The target is a CopG family transcriptional regulator from Sphingomonadales, possibly just one domain of it. The site is mostly helical, a stretch of leucine, methionine and aromatic side chains bordered by loops and charged residues.

Target sequence: MQRYRVLQTYVPPLIADWILEQSNTRDTSVSVVIRDHLVTAWNRDNDHADRPGGSDPARQMVFLTTALDALLASHPDDTLRKRTHAAYHRRLAQLGFIPARAKEAGDEE

The starting design is a 90-residue minibinder: SSKEKEKKMREYQAIYRGALTILTGIVVYLMSAPKLSKEDKKELKEILEDIKKELEKIIKDLKKSGIDSKEYEIVLLLADIILIVIEKSN

Modelled complex:
């Protein structure tokens, strides 16, 4: 709560109606809808400064997976990366991206 | 109706793209920040939890409708991995 600040402004009626419609459609508060739009605009305006992947989801996914693996590799808990990779592969199998391999014989176990 | 289904799917795709953009921004910040303050961790966790809640609503609706939800579930997984990195940061 204290990390959020209140800003006030007049909004043209057409834009206000648009925001209210989204609030109703999404079943969420007007404040959340407004904040989401402001965060999106902020990210767009700051995205010109070397943001990996720009606004392309495929490129963003490649960056995210690569960067997160690097962060895991540099983490003080040297078992975290291996455990995260194992959980990731299990989740991929659950989602049907790879065969659901019955690896009861776990390689390390 | 086909028209309302298409509008809903466009809204879900907008949330999907927004989530990826926000996650990307968080990871860029994590790679360049020398240290996370306790306040930074709290703010990032709240943002990530909000994203997860929205994605979970979408996934639930898609599964109820018999529509493939895998792309949204992957973003949910990425958010969880980021939370692990933040929680284990010194």
């Amino acid at each position: 709560m204290q990390r959020y600040r209140v800003l006030q402004t007049y909004v043209p009626p057409l834009i206000a109606d648009w925001i209210l419609e989204q609030s109703n459609t999404r079943d969420t508060s007007v404040s959340v809808v407004i904040r989401d739009h402001l965060v999106t605009a902020w990210n767009r305006d700051n995205d010109h400064a070397d943001r990996p992947g720009g606004s392309d989801p495929a490129r963003q996914m490649v960056f995210l997976t690569t960067a997160l693996d690097a962060l895991l590799a540099s983490h003080p808990d040297d078992t975290l990366r291996k455990r995260t990779h194992a959980a990731y592969h299990r989740r991929l199998a659950q989602l049907g991206f790879i065969p659901a391999r019955a690896k009861e014989a776990g390689d390390e176990e | 109706s086909s028209k309302e289904k298409e509008k809903k799917m466009r809204e879900y795709q907008a949330i999907y793209r927004g989530a990826l953009t926000i996650l990307t921004g968080i990871v860029v910040y994590l790679m360049s920040a020398p240290k996370l303050s306790k306040e930074d961790k709290k703010e990032l966790k709240e943002i990530l939890e909000d994203i997860k809640k929205e994605l979970e609503k979408i996934i639930k609706d898609l599964k109820k409708s018999g529509i493939d939800s895998k792309e949204y579930e992957i973003v949910l997984l990425l958010a969880d991995i980021i939370l692990i990195v933040i929680e284990k940061s010194n």

All structures and binding effects described here are predicted by computation, and none is measured. At the start, the binder's first and third helices make most of the contacts. Each mutant is built from, and compared with, the best design so far, called the incumbent. Replacements are always in the binder.

What happens on changing serine 89 to histidine, in the binder's tail?

Prediction: Modelled affinity is essentially unchanged, and the starting design stays. Either side chain only grazes target His75, so the ring adds little to the interface.

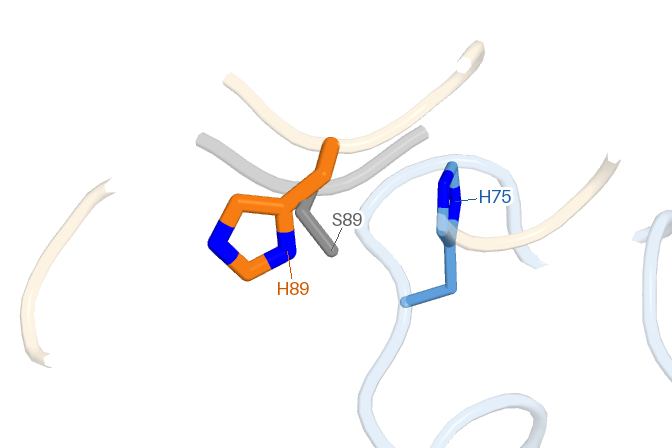
Serine 89 to histidine beside target His75, with the old side chain gray, the new one orange and target residues blue. Here and below, any dashes link polar atoms that lie close in one sampled model; the text follows the consensus of the predictions, so the two can differ.

What about threonine 24 to valine, in the first helix?

Prediction: The modelled interface improves, and this mutant becomes the incumbent. Threonine lies against target Arg51 and Phe63, whereas valine meets Gln60, Phe63 and Leu64. The two are similar in shape, but valine has a methyl in place of a hydroxyl, which probably suits the nonpolar phenylalanine and leucine better.

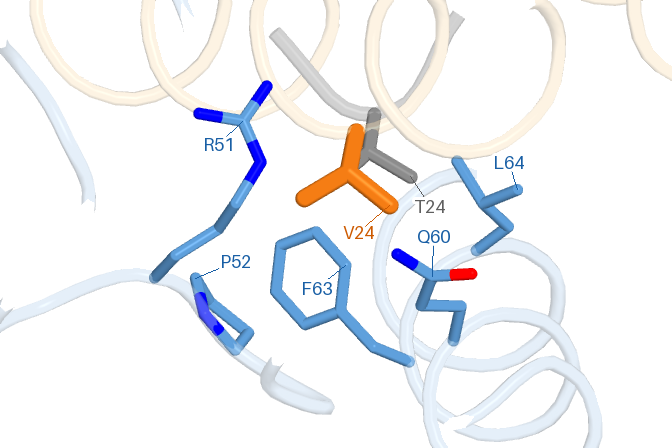
Threonine 24 to valine among target Arg51, Pro52, Gln60, Phe63 and Leu64.

How does the binder respond to tyrosine 16 to serine and glycine 25 to glutamine in the first helix, glutamate 39 to aspartate in the second, and glutamate 73 to leucine in the third?

Prediction: The computed effect is about neutral, and the incumbent stays. Ser16 gives up the contact with target Pro57, while Gln25 and Asp39 find no steady partner. Leu73 keeps target Leu95 and adds Phe97, and binder Asp80 gains a salt bridge to target Arg91. Gains and losses may cancel.

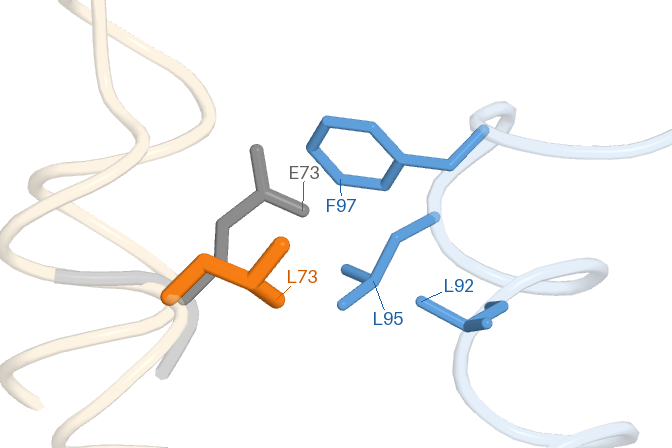
Glutamate 73 to leucine near target Leu92, Leu95 and Phe97, with the old binder overlaid on the new pose.

What follows from methionine 31 to glutamine in the first helix, with isoleucine 74 to serine in the third?

Prediction: Modelled affinity holds roughly level, and neither replacement is kept. Gln31 retains target Phe63 but loses Ala67 and Leu71. Ser74 only brushes target Met61 and Phe97, against which isoleucine rests. The contacts do not explain why thinner packing costs so little.

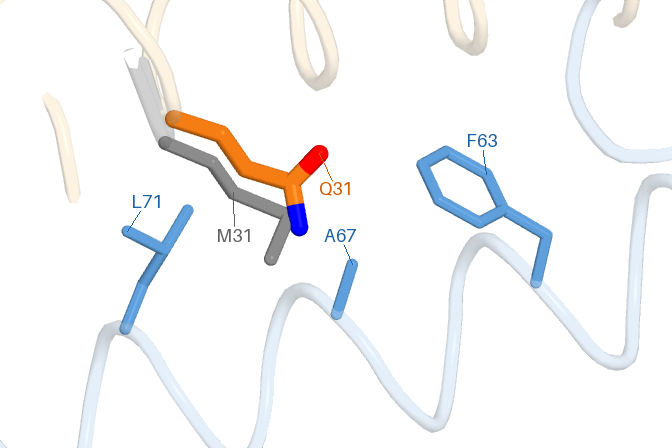
Methionine 31 to glutamine beside target Phe63, Ala67 and Leu71.

What of glutamate 71 to phenylalanine with isoleucine 74 to leucine, both in the third helix?

Prediction: The pair is computed to be favorable and is carried forward. Glutamate 71 has no steady contact, but phenylalanine reaches target Phe97, while Leu74 keeps target Met61 and Phe97. The pose shifts, and binder Glu73 forms a salt bridge with target Arg91. The aromatic pairing plausibly helps, though neither replacement is tested alone here.

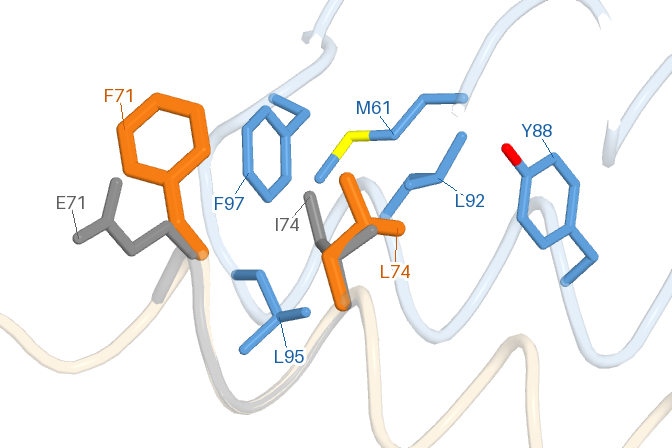
Glutamate 71 to phenylalanine and isoleucine 74 to leucine near target Met61 and Phe97, with the old binder overlaid on the new pose.

How does arginine 10 to tyrosine in the first helix fare alongside isoleucine 81 to threonine in the third?

Prediction: Computed affinity falls sharply. Tyr10 makes fuller contact with target Arg26 than arginine does. Ile81, however, spans target Leu68, Thr84 and Tyr88, and threonine keeps only Leu68. A smaller, polar residue in this largely nonpolar patch is the likelier cause, though the two effects are not separated.

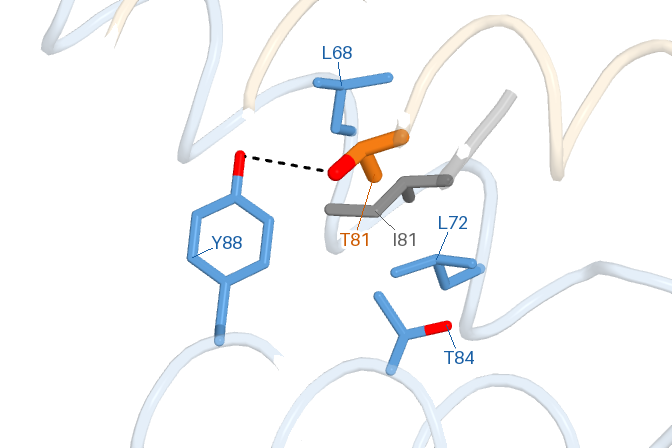
Isoleucine 81 to threonine among target Leu68, Leu72, Thr84 and Tyr88.

What comes of glycine 25 to aspartate and isoleucine 26 to threonine in the first helix, plus leucine 74 to tyrosine and lysine 88 to asparagine in the third?

Prediction: Modelled affinity rises, and all four enter the incumbent. Tyr74 keeps target Met61 and Phe97, adds Tyr88 and Leu92, and hydrogen bonds to Thr65 and Tyr88. Asp25 and Thr26 only skim the target, and Asn88 preserves lysine's contacts with target His75 and Leu80. As the pose shifts, binder Thr21 moves its hydrogen bond from target Gln60 to Asn43, and binder Leu30 leaves target Leu71. Tyrosine, offering both a ring for packing and a hydroxyl for polar partners, is a plausible contributor, but the result belongs to the group.

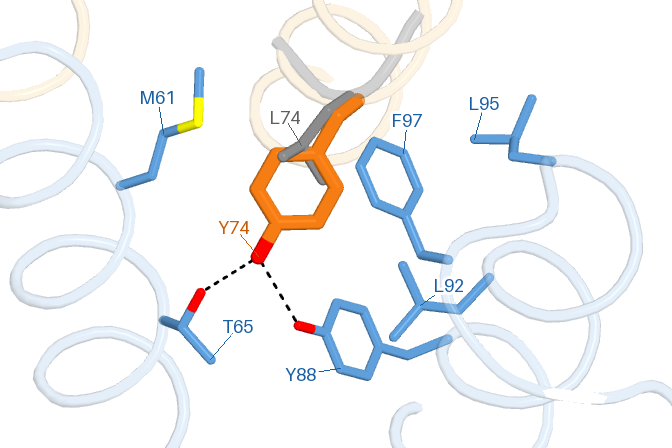
Leucine 74 to tyrosine among target Met61, Thr65, Tyr88, Leu92 and Phe97, with the old binder overlaid on the new pose.

What does leucine 78 to valine do, one turn along the third helix?

Prediction: The modelled interface deteriorates. Valine still touches target Met61 and Leu64, but binder Phe71 loses target Phe97, and binder Tyr74 loses target Met61 and its hydrogen bond to Thr65. The shorter side chain may alter how the helix sits.

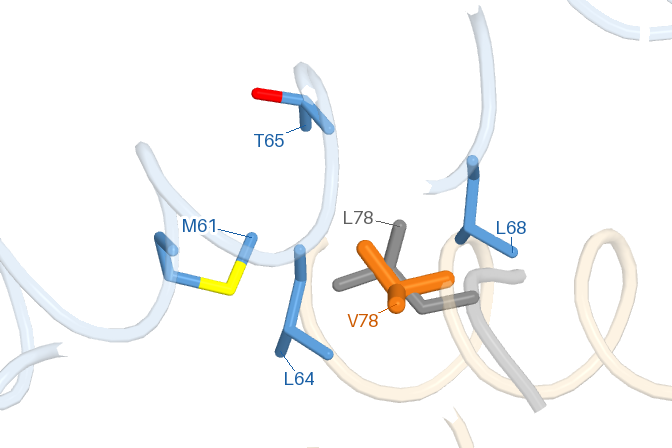
Leucine 78 to valine near target Met61, Leu64, Thr65 and Leu68.

And if glutamate 73 to histidine accompanies leucine 78 to valine?

Prediction: Computed affinity is lower than the incumbent's. His73 keeps target Leu95 and adds Phe97, but forfeits the salt bridge to Arg91. Val78 retains leucine's partners, while binder Phe71 and Tyr74 suffer the same losses as before.

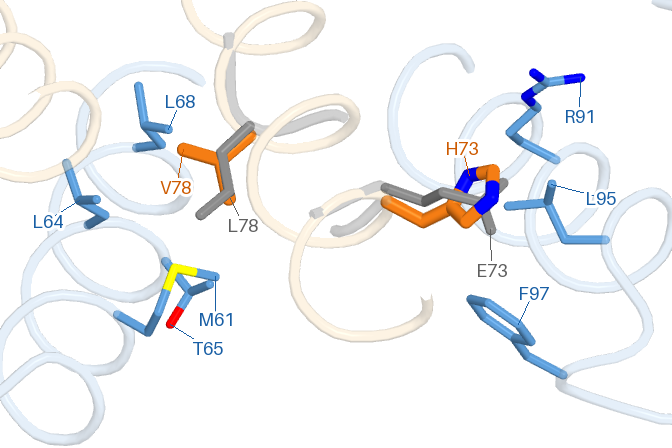
Glutamate 73 to histidine and leucine 78 to valine near target Met61, Leu64, Arg91, Leu95 and Phe97.

What does glutamate 73 to histidine do by itself?

Prediction: This too is computed to be unfavorable. The salt bridge to target Arg91 disappears, and binder Phe71 and Tyr74 lose the same contacts even with Leu78 in place. Histidine has no negative charge to offer arginine, and that pairing may help position the helix in this pose.

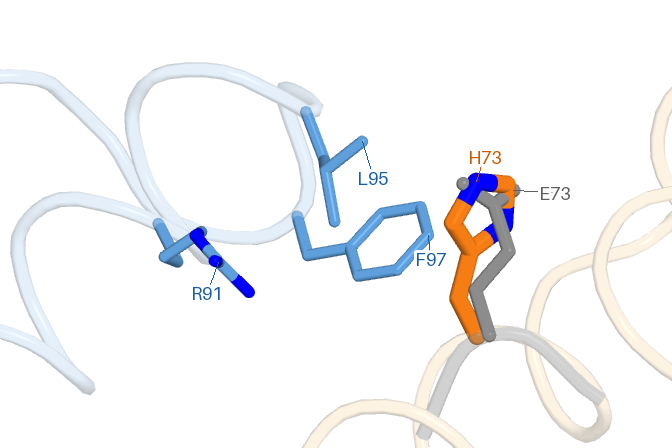
Glutamate 73 to histidine beside target Arg91, Leu95 and Phe97.

How does the first helix take tyrosine 16 to proline with tyrosine 29 to phenylalanine?

Prediction: The computed effect is strongly negative. Tyr16 rests against target Pro57 and Met61, and proline holds neither. Phe29 gains a contact with target Met1, but binder Asp50 loses target Val32 and its salt bridge to Arg35. Proline lacks the backbone hydrogen that a helix uses for bonding, so distortion may contribute.

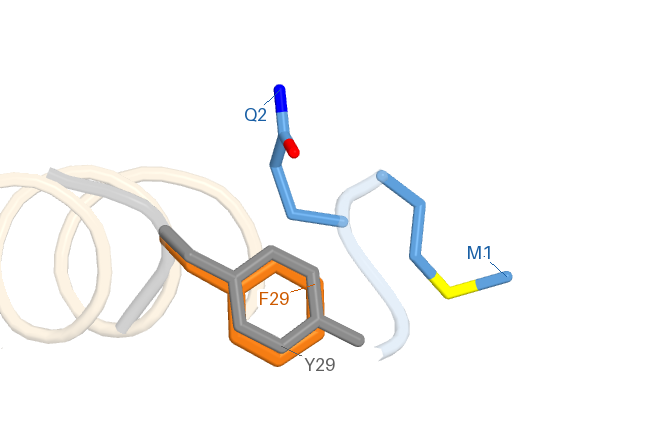
Tyrosine 29 to phenylalanine beside target Met1 and Gln2.

What is the effect of leucine 20 to valine, also in the first helix?

Prediction: Modelled affinity is much lower. Leucine lies against target Pro57 and Met61, whereas valine meets Gln60 and Met61. Binder Tyr74 also loses its hydrogen bond to target Thr65. Both residues are hydrophobic, which suggests that leucine's reach and shape matter here.

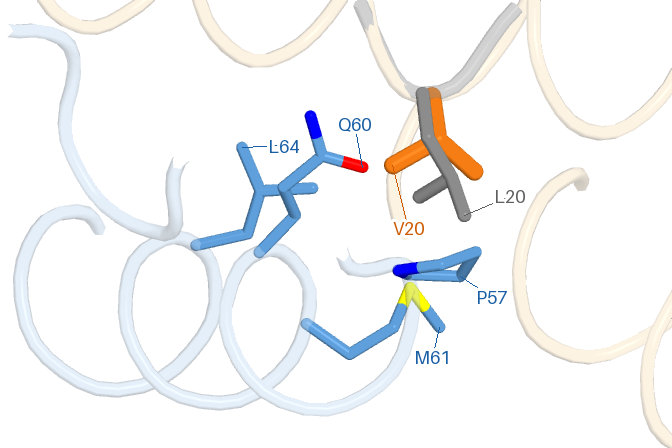
Leucine 20 to valine among target Pro57, Gln60, Met61 and Leu64.

And nearby, isoleucine 22 to valine?

Prediction: Computed affinity falls. Isoleucine lightly touches target Tyr4, Arg35 and Val39, and valine, one carbon smaller, no longer reaches Arg35. Binder Asp25 gains a salt bridge to target Arg51, but binder Tyr74 loses its bond to target Thr65. With such faint direct contacts, the cost may be indirect.

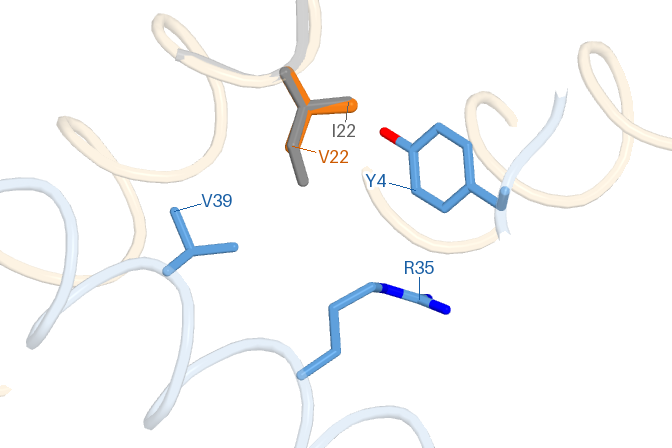
Isoleucine 22 to valine near target Tyr4, Arg35 and Val39.

What if leucine 78 to valine is paired with isoleucine 82 to threonine in the third helix?

Prediction: Modelled affinity is about the same, and the incumbent stays. Val78 keeps target Met61 and Leu64, while Thr82 loosens the contact with target Leu68. Binder Phe71 loses target Phe97, and Tyr74 loses both hydrogen bonds. Binder Asp80 gains a salt bridge to target Arg91, but it does so with Val78 alone too, so the contacts leave this outcome unexplained.

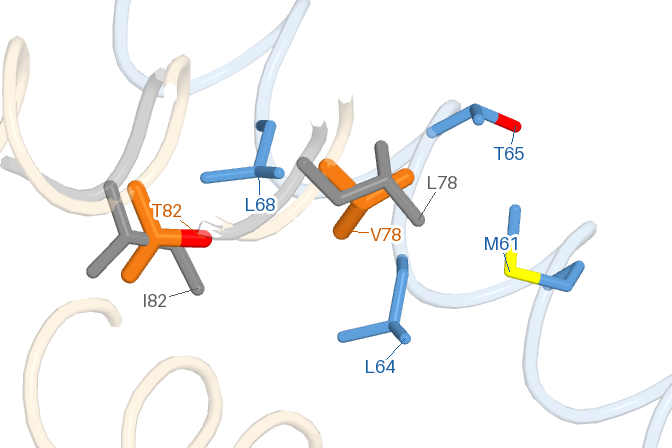
Leucine 78 to valine and isoleucine 82 to threonine near target Met61, Leu64, Thr65 and Leu68.

What results from tyrosine 16 to isoleucine, aspartate 25 to methionine and valine 27 to methionine in the first helix, with alanine 33 to tryptophan in the following loop?

Prediction: The set is computed to be highly unfavorable. The mutant cannot be placed reliably on the target, so its contacts are unknown. In the incumbent, Val27 fits against target Phe63, Leu64 and Leu68, where methionine might be crowded, and Tyr16 covers target Pro57 and Met61. No single replacement can be blamed.

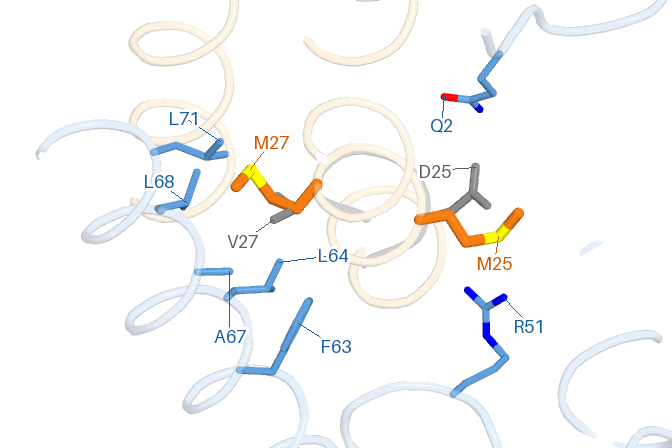
Valine 27 to methionine and aspartate 25 to methionine near target Arg51, Phe63, Leu64 and Leu68, with the mutant overlaid on the incumbent's pose.

Back in the third helix, how does phenylalanine 71 to valine fare?

Prediction: The modelled interface deteriorates. Valine loses target Phe97 and only grazes Met61, and new contacts from the binder's second helix do not compensate. This supports the idea that the ring's reach to target Phe97 is useful.

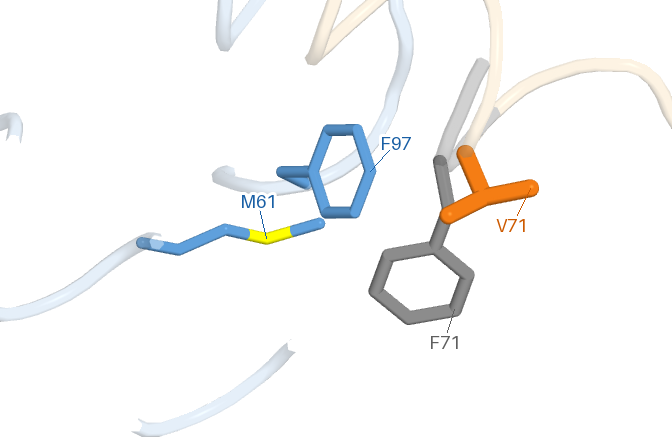
Phenylalanine 71 to valine beside target Met61 and Phe97.

What about glutamate 73 to aspartate?

Prediction: The computed effect is negative. Aspartate touches target Leu95 and Phe97 but makes no salt bridge to Arg91. As with histidine, binder Phe71 loses target Phe97, and Tyr74 loses target Met61 and Thr65. The charge is unchanged, so glutamate's extra length appears to matter.

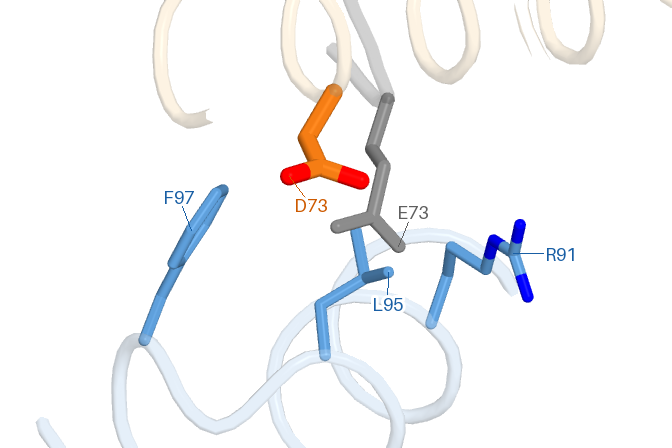
Glutamate 73 to aspartate beside target Arg91, Leu95 and Phe97.

What does lysine 70 to isoleucine bring to the same helix?

Prediction: Modelled affinity is lower. Isoleucine keeps lysine's contact with target Phe97 and adds Leu95, so the contacts do not account for the result. Additional hydrophobic contact does not guarantee a better prediction.

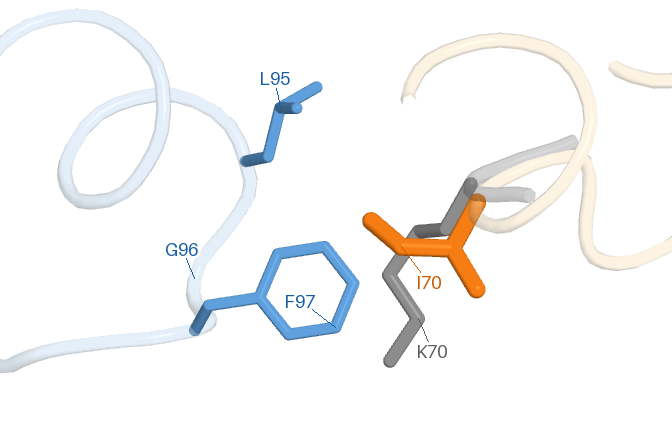
Lysine 70 to isoleucine near target Leu95, Gly96 and Phe97.

How does tyrosine 16 to arginine in the first helix combine with leucine 44 to isoleucine in the second?

Prediction: Computed affinity falls steeply. Arg16 holds neither target Pro57 nor Met61, and neighboring binder Arg17 loses target Pro57 and its hydrogen bond to the Ser55 backbone. Position 44 only brushes target Tyr4 either way. Losing the ring is the likelier cause, although serine is tolerated at 16 in an earlier pose with other replacements.

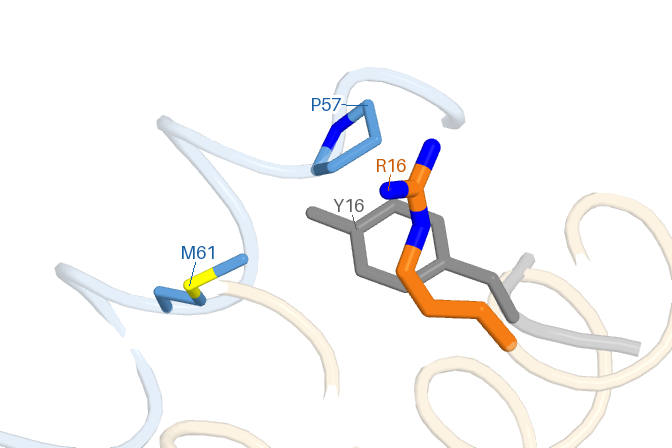
Tyrosine 16 to arginine beside target Pro57 and Met61.

The best design overall is therefore the seventh mutant, with a confidently modelled interface and much higher predicted affinity than the start. Its net replacements are threonine 24 to valine, glycine 25 to aspartate, isoleucine 26 to threonine, glutamate 71 to phenylalanine, isoleucine 74 to tyrosine and lysine 88 to asparagine.

Final sequence: SSKEKEKKMREYQAIYRGALTILVDTVVYLMSAPKLSKEDKKELKEILEDIKKELEKIIKDLKKSGIDSKFYEYVLLLADIILIVIENSN

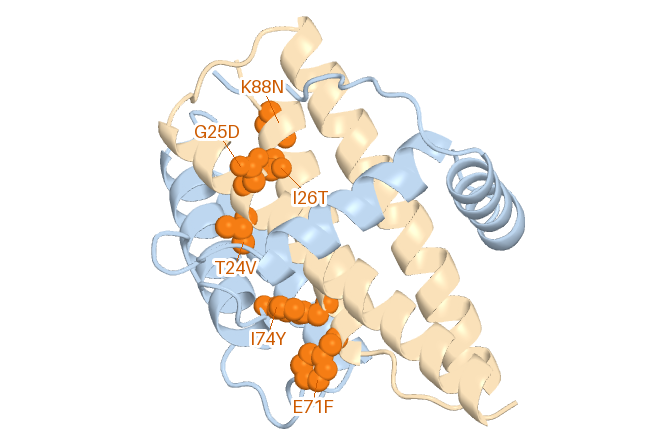
The final complex, with the target pale blue, the binder pale orange and side chains that differ from the start as orange spheres.

Against this target, the predictions favor a largely hydrophobic face on the binder's first and third helices. On the first, they favor leucine at 20 and, in the final pose, probably tyrosine at 16, both against target Pro57 and Met61, with valine at 24 against target Phe63 and Leu64. On the third, they favor phenylalanine at 71 for target Phe97, glutamate at 73 to reach target Arg91, and lysine over isoleucine at 70. Grouped replacements also point to tyrosine at 74, bonding to target Thr65 and Tyr88, and isoleucine at 81 against target Leu68.

The predictions discourage shortening binder residues 20, 22, 71 and 73, even when their chemical character is kept, and shortening 78 is neutral at best. Proline, isoleucine or arginine at 16 and threonine at 81 are also suspect, although each appears only alongside other replacements.